Reading substitutions in a minibinder against a HEPN domain protein

The starting design is a 63-residue minibinder that lays two helices and a trailing loop against a mostly helical site on a HEPN domain-containing protein from Euryarchaeota.

Target sequence: MATEVEILLNDAHESLEAARVLLENGFYRDAISRAYYAMFYAASALLRAKGVVTKSHRGVIAKFGLEFVNMGIVEKYYAKALSLAETSRERADYDPTYRPSEEEAESIIEDAERFIERVEKALEELK

Starting design: MTEEEWKEAYVIMAAIDDEEEEALAGDDEASRERARELSRLWDEYFAALQRYFREEYPDYRNR

Predicted complex (target, then binder):
Amino acid sequence: MATEVEILLNDAHESLEAARVLLENGFYRDAISRAYYAMFYAASALLRAKGVVTKSHRGVIAKFGLEFVNMGIVEKYYAKALSLAETSRERADYDPTYRPSEEEAESIIEDAERFIERVEKALEELK
Amino acid sequence: MTEEEWKEAYVIMAAIDDEEEEALAGDDEASRERARELSRLWDEYFAALQRYFREEYPDYRNR
């Protein structure tokens, strides 16, 4: 039986794998969007584990910062990674002139990989 | 922005998001205008926070 936390973590990993496939095929805007959603799902899983309800991208960003980063549970680096990824995702989804490089997309995917790993460690510490 | 100021930004952004969610539950123009104002305010705090991270964080990234 999968918990909601486990479902969100699975969605995070699936989004990360989708981002890697998109990157390999030259779809950098889509890769960035998927890398962000990997982080979004991971942050959502961590918030859900503490019983915090979030409904929006803004809510996830703000409450992850408030509940984990401000509290010293997760390092400030990951707050930066999530916030920058959201900005890039917004541009990728809504700015037709946004032409990110392969390197930019790869960097955000690496951030998503580290983010998921950090969330999984934090979830273990909450057990 | 100081250590206390960027942490306070998250407190304020979370409060704004909660109030914006409440305003969006309304079904009149005043509620929609309030939600737009809150969204803009959230964006201002977020932009200040991102500028802080860009100016301060690269020196602390792997340390």

On the binder's first helix, Trp6, Tyr10 and Val11 cover a target patch around Leu66 and Val69, while Glu3, Asp18 and Glu20 pair with target Lys76, Lys63 and Arg58, respectively. On the second, Trp42 and Phe46 rest on target Ile61 and Gln50 hydrogen-bonds to target Ser83 and Thr87. Binder Phe53 and loop residue Tyr57 lie against target Lys76 and Lys80.

Every structure and binding outcome here is a computed prediction, not a measurement. Substitutions are always in the binder, and each design is made from and compared with the template, the best design so far.

Problem: Estimate whether p.Asp17Ala + p.Phe46Ile + p.Phe53Gln improves, impairs or maintains binding.

Solution: It likely maintains binding, and the template stays. In the second helix, Ile46 only grazes target Ile61, which the ring covered. Gln53 gives up target Lys76 and Ala79 but keeps Lys80 and hydrogen-bonds to Ser83. With first-helix Ala17 now against target Arg58, gains may offset losses.

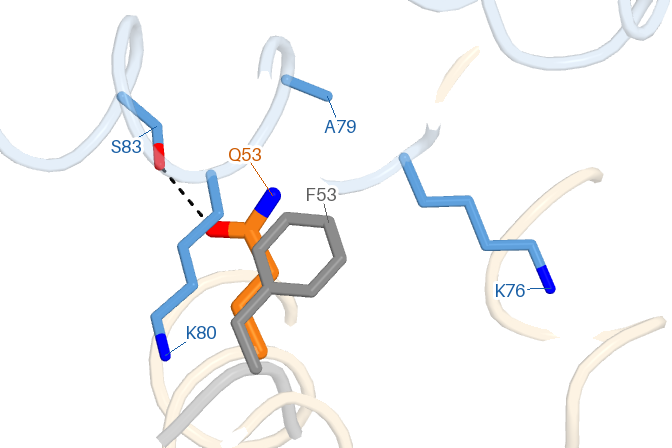
Close-up of p.Phe53Gln with target Lys76, Ala79, Lys80 and Ser83, showing the old side chain in gray, the new in orange and target residues in blue. These views use one predicted model apiece and draw its polar contacts as dashes; the text counts only contacts that most of the models share.

Problem: Rate p.Ser39Trp + p.Gln50His: helps, hurts or neutral?

Solution: Neutral, by prediction, so neither is kept. Second-helix Trp39 replaces a hydrogen bond to target Arg58 with packing, and binder Glu20 loses its salt bridge there. His50, polar like glutamine, still hydrogen-bonds to target Ser83 and Thr87 and adds contact with Leu84.

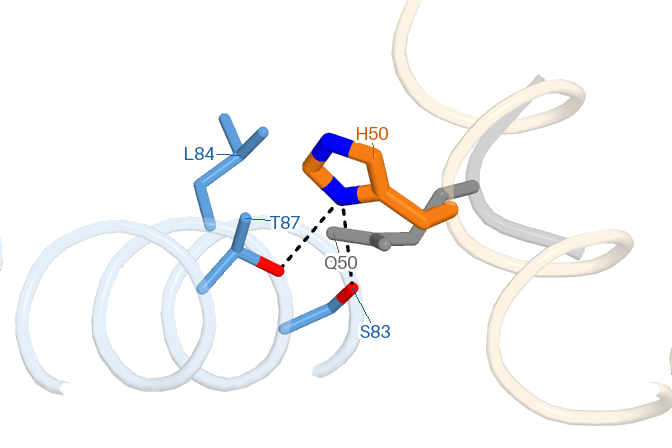
Close-up of p.Gln50His with target Ser83, Leu84 and Thr87.

Problem: How would you describe the impact of p.Phe46Thr + p.Gln50Phe on binding?

Solution: Negative, most likely, and the template stands. Small Thr46 makes no lasting contact, and binder Trp42 also leaves target Ile61. Phe50 covers target Ser83, Leu84 and Thr87 but cannot make glutamine's hydrogen bonds. Either the lost packing or the lost bonds could be responsible.

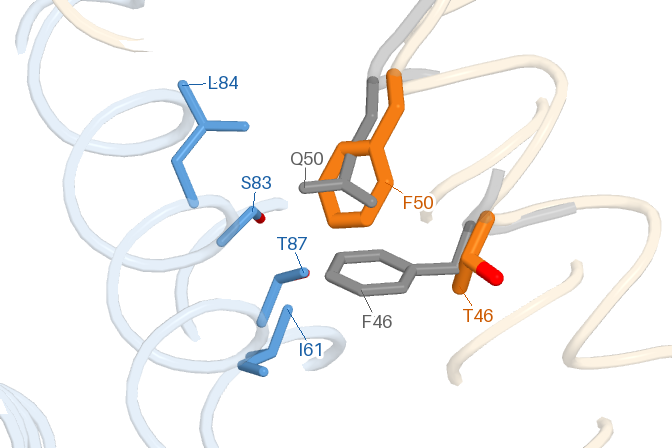
Close-up of p.Phe46Thr + p.Gln50Phe with target Ile61, Ser83, Leu84 and Thr87.

Problem: Assume p.Met13Arg + p.Glu20Gln + p.Pro58Leu were introduced. Is binding predicted to drop?

Solution: Yes, sharply, and the design is set aside. No reliable bound arrangement emerges, so new contacts cannot be read. In the template, Met13 brushes target Ile61 and Ala62, Glu20 pairs with target Arg58, and loop Pro58 grazes target Lys80. Adding positive charge and removing negative charge near a basic surface may contribute.

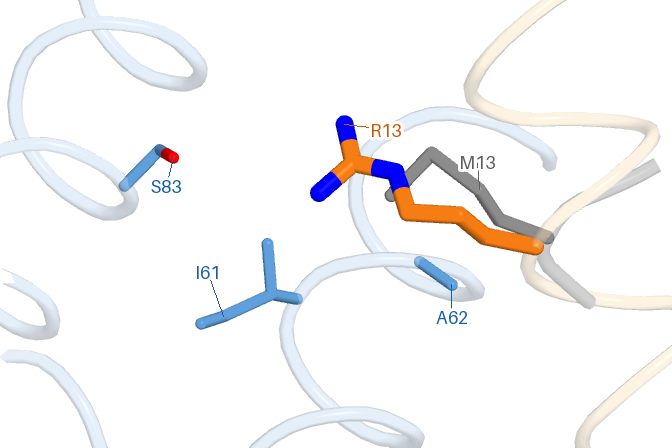
Close-up of p.Met13Arg with target Ile61, Ala62 and Ser83.

Problem: What's the binding verdict on p.Glu3Asp + p.Tyr57Phe?

Solution: Favorable: stronger predicted binding, making this the template. Shorter Asp3 loses the salt bridge to target Lys76. In the loop, Phe57 keeps target Lys76 and Lys80 and adds Tyr77. A ring without a hydroxyl may fit better among the lysines' hydrocarbon stems, though neither substitution is tested alone.

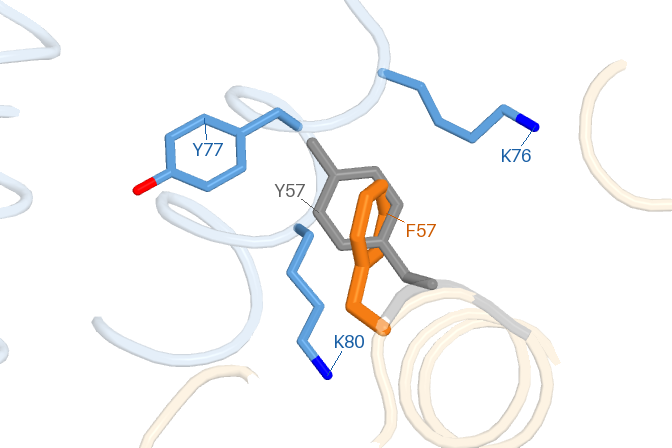
Close-up of p.Tyr57Phe with target Lys76, Tyr77 and Lys80.

Problem: Any binding penalty from p.Asp17Glu + p.Phe53Trp?

Solution: Yes, a predicted penalty, so the template is unchanged. Glu17 retains aspartate's contacts with target Ser56 and Gly59. Trp53 covers target Lys76, Ala79 and Lys80 as before, adding a backbone hydrogen bond to Lys80. Binder Phe57 loses target Tyr77, but the contacts do not clearly explain the decline.

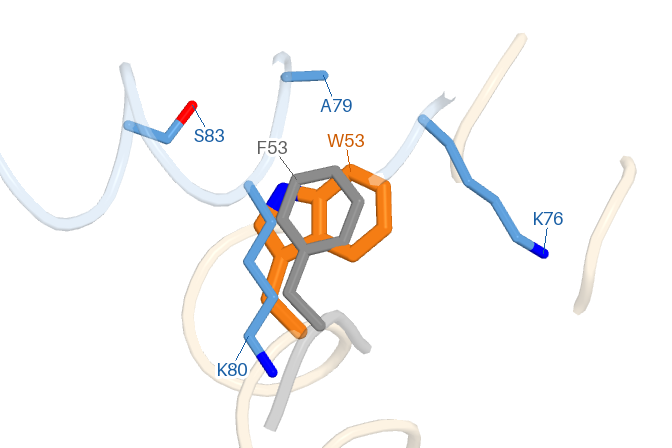
Close-up of p.Phe53Trp with target Lys76, Ala79, Lys80 and Ser83.

Problem: Estimate the effect of p.Phe53Glu + p.Tyr60Asp on binding.

Solution: Binding likely holds level, and neither is adopted. Glu53 trades packing on target Lys76 and Ala79 for a hydrogen bond to Ser83. Loop Asp60 abandons tyrosine's broad contact, including target Tyr77, Lys80, Leu84 and Asp111. Binder Tyr52 and Glu56 lose their bonds to target Lys76, while Asp3 gains one. Negative charge near the lysines may compensate.

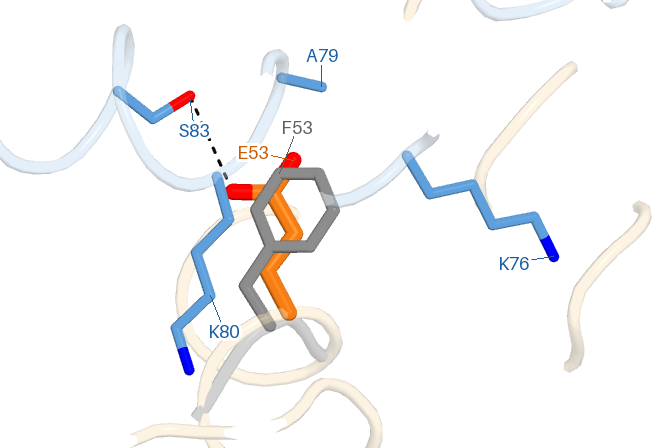
Close-up of p.Phe53Glu with target Lys76, Ala79, Lys80 and Ser83.

Problem: Does p.Lys7His + p.Glu21Asp + p.Phe57Ile help, hurt or do neither?

Solution: It is predicted to hurt and is dropped. In the first helix, His7 preserves the contacts with target Asn70 and Asp21 remains peripheral. Ile57 misses target Tyr77, while binder Tyr52, Phe53 and Glu56 all disengage from target Lys76. The ring at 57 may help organize this corner.

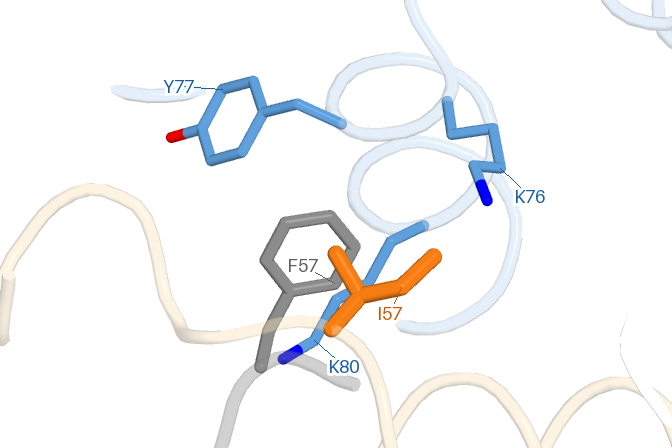
Close-up of p.Phe57Ile with target Lys76, Tyr77 and Lys80.

Problem: How would you describe the impact of p.Asp17Asn + p.Glu55Arg?

Solution: Positive for binding, most likely, and both enter the template. Asn17 hydrogen-bonds to target Ser56 and lies on Gly59 just as aspartate does. Second-helix position 55 has no stable target contact before or after, and binder Ser39 loses its bond to target Arg58. The contacts leave this gain unexplained.

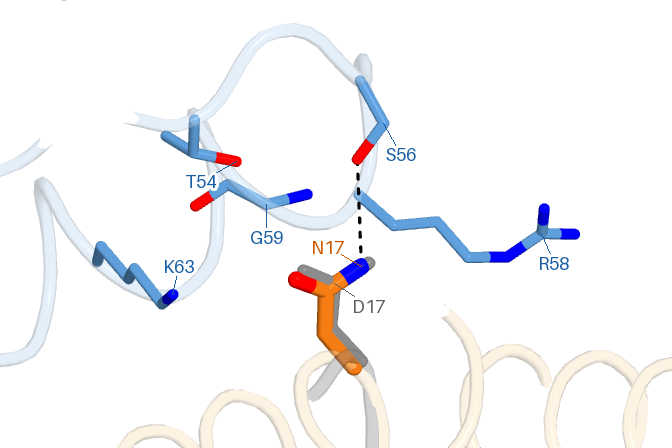
Close-up of p.Asp17Asn with target Thr54, Ser56, Arg58, Gly59 and Lys63.

Problem: Assume p.Trp6Met + p.Ser39Ala + p.Phe53Trp were introduced. Is binding predicted to drop?

Solution: No, it is predicted to rise, and this becomes the template. Met6 largely gives up tryptophan's packing on target Val69 and Lys76, Ala39 stays marginal, and Trp53 covers the same residues as phenylalanine. Binder Asp3 gains a salt bridge to target Lys76, while Asn17 and Asp43 lose polar contacts. Trp53 also appears in an earlier, less favored design, so context seems to matter; perhaps slimmer Met6 leaves it room beside target Lys76.

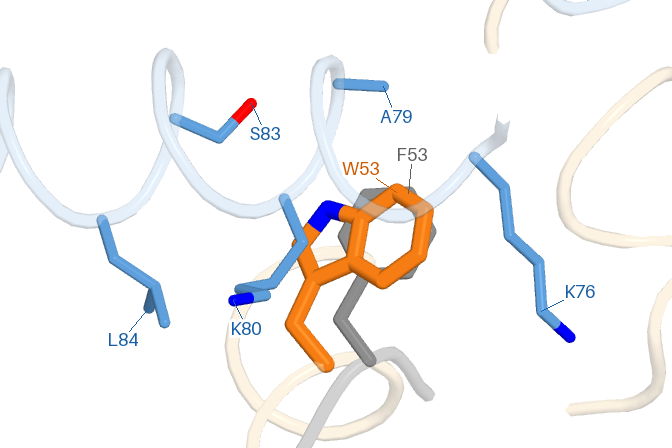
Close-up of p.Phe53Trp with target Lys76, Ala79, Lys80, Ser83 and Leu84.

Problem: What's the verdict on p.Asn17Asp + p.Glu20Tyr + p.Tyr60Ser?

Solution: Indifferent: no real change in predicted binding, and no new template. Tyr20 forfeits the salt bridge to target Arg58, but Asp17 packs there and binder Asp43 pairs with it, possibly standing in. Ser60 sheds nearly all of tyrosine's contacts, again suggesting that this loop ring is dispensable.

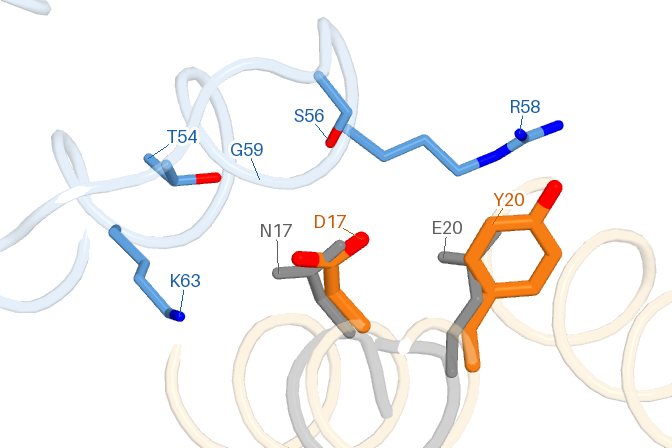
Close-up of p.Asn17Asp + p.Glu20Tyr with target Thr54, Ser56, Arg58, Gly59 and Lys63.

Problem: Any binding penalty from p.Trp42Glu + p.Tyr52Asp?

Solution: Yes, a large predicted one, so the template remains. In the second helix, Glu42 touches target Arg58 without a salt bridge and leaves Ile61, while Asp52 loses tyrosine's hydrogen bond to target Lys76. Binder Glu20 also parts from target Arg58. Complementary charge apparently cannot replace this pair of rings.

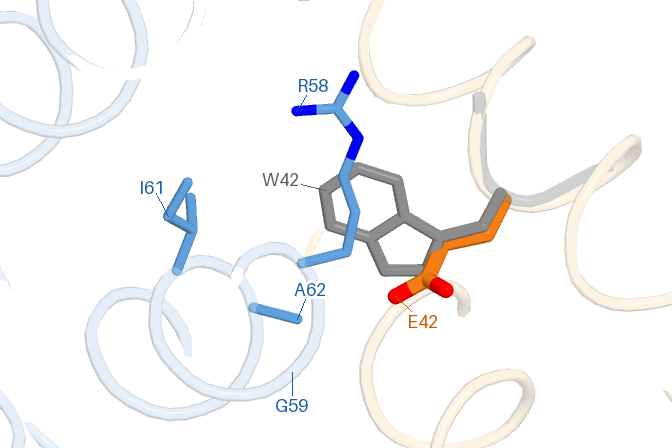
Close-up of p.Trp42Glu with target Arg58, Gly59, Ile61 and Ala62.

Problem: Estimate whether p.Tyr10His + p.Glu21Arg + p.Ala39Asn improves, impairs or maintains binding.

Solution: It likely impairs binding severely and is discarded. The binder docks differently. Position 10 leaves target Ala62, Gly65, Leu66 and Ala79 for a site around Glu104 and Ser107. Arg21 exchanges a hydrogen bond to target Thr54 for a place near like-charged Arg114, and Asn39 bonds to target Lys80. Polar histidine may suit the original nonpolar patch poorly.

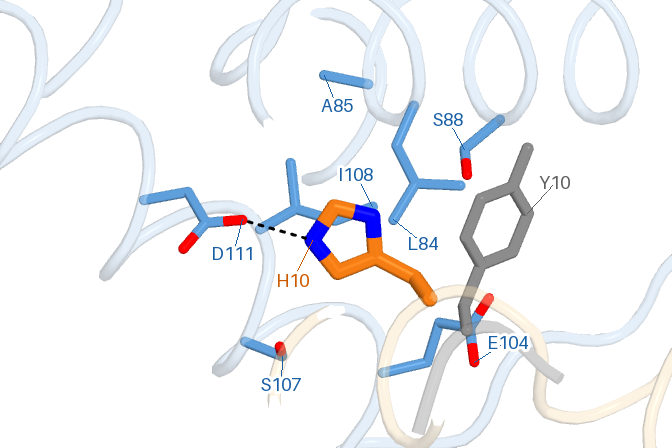
Close-up of p.Tyr10His, with the template overlaid, showing target Leu84, Glu104, Ser107, Ile108 and Asp111.

Problem: Rate p.Tyr10Trp + p.Asn17Tyr + p.Glu56Pro: helps, hurts or neutral?

Solution: Hurts, and badly, by prediction; none is kept. Trp10 spreads onto target Ile61 and Asn70, and Tyr17 hydrogen-bonds to target Thr54 and Ser56. Pro56, however, loses the salt bridge to target Lys76, and binder Trp53 and Phe57 lose packing. Proline may distort the second helix's end, or the larger rings may lever the binder away.

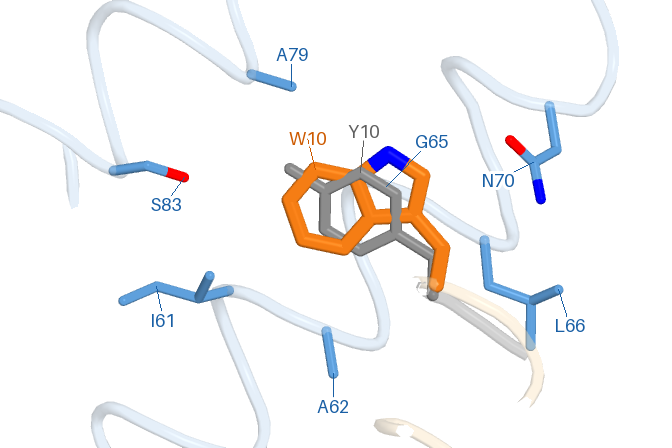
Close-up of p.Tyr10Trp with target Ile61, Ala62, Gly65, Leu66, Asn70 and Ala79.

Problem: How would you describe the impact of p.Lys7Tyr + p.Ala39Gly on binding?

Solution: Negligible, most likely, so the template holds. Tyr7 meets target Asn70 as lysine and histidine do, through packing and a backbone hydrogen bond, which may explain the tolerance. Gly39 adds a backbone bond to target Arg58 and binder Asp43 regains its salt bridge, without evident benefit.

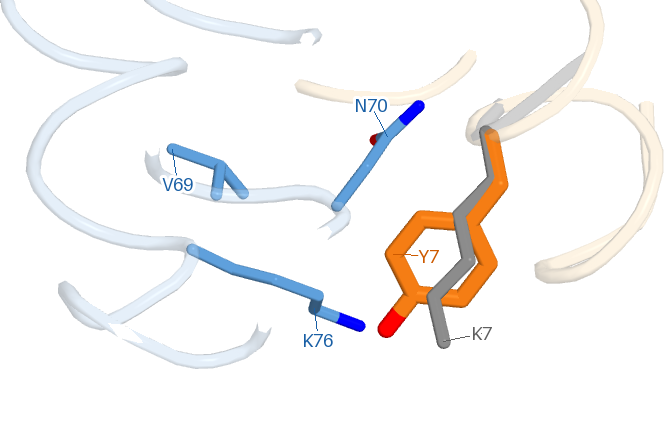
Close-up of p.Lys7Tyr with target Val69, Asn70 and Lys76.

Problem: Assume p.Glu20Asp + p.Glu56Leu + p.Tyr60Glu were introduced. Is binding predicted to drop?

Solution: Yes, steeply, and the design goes no further. The model cannot place the binder with confidence. The substitutions disturb salt bridges to target Arg58 and Lys76 and the loop's hold near Lys80. Each of these contacts is lost harmlessly elsewhere, so the combination or the particular replacements may be to blame.

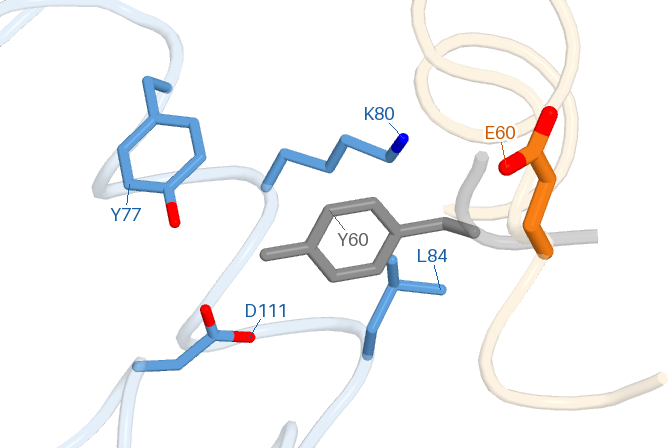
Close-up of p.Tyr60Glu with target Tyr77, Lys80, Leu84 and Asp111.

Problem: What's the binding verdict on p.Tyr10Phe + p.Tyr60Ser + p.Arg61Tyr?

Solution: Favorable: binding is predicted to strengthen, and all are kept. Phe10 stays on target Gly65, Leu66 and Ala79, exchanging Ala62 for Asn70. Ser60 retains only Lys80 of tyrosine's target partners, but Tyr61 packs on Lys80 and Leu84 where arginine has no steady contact. The loop's ring in effect moves along one position, though the credit cannot be divided.

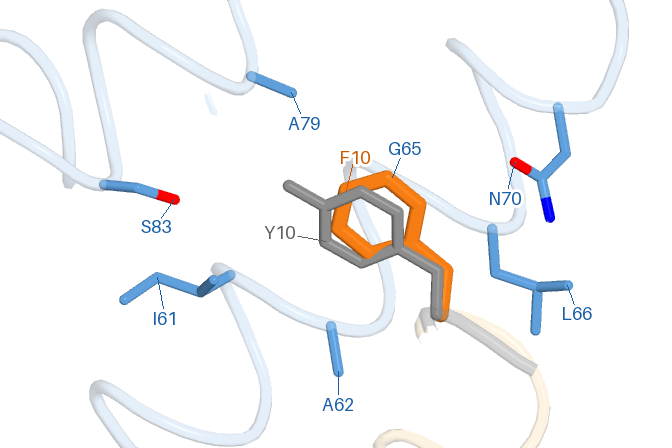
Close-up of p.Tyr10Phe with target Ile61, Ala62, Gly65, Leu66, Asn70 and Ala79.

This last design is the best overall, with a confidently modeled interface and far stronger predicted binding than the start. It carries p.Glu3Asp + p.Trp6Met + p.Tyr10Phe + p.Asp17Asn + p.Ser39Ala + p.Phe53Trp + p.Glu55Arg + p.Tyr57Phe + p.Tyr60Ser + p.Arg61Tyr.

Final design: MTDEEMKEAFVIMAAINDEEEEALAGDDEASRERARELARLWDEYFAALQRYWRREFPDSYNR

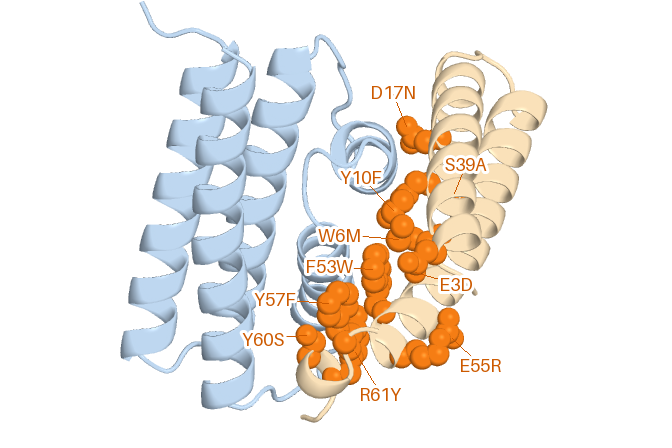
The final complex, with the target pale blue, the binder pale orange and side chains that differ from the start as orange spheres.

The predictions favor aromatic packing bordered by polar contacts, although substitutions made in groups leave each preference an inference. Binder position 10 suits a six-membered ring against target Gly65, Leu66 and Ala79. Trp42 and Phe46 cover target Ile61, while Trp53, Phe57 and Tyr61 line the stretch from target Lys76 to Leu84. Around them, binder Asp3, Asp18, Glu20 and Glu56 meet the target's basic side chains, and Asn17, Gln50 and Tyr52 supply hydrogen bonds. Binder positions 7, 39, 53 and 60 tolerate varied side chains in some combinations.

The predictions disfavor designs that put histidine or tryptophan at binder position 10, arginine at 13, acids in place of the rings at 42 and 52, or isoleucine at 57. They also go against pairing Thr46 with Phe50 and against both designs that replace Glu56. Extra contacts alone are no guarantee of better predicted binding.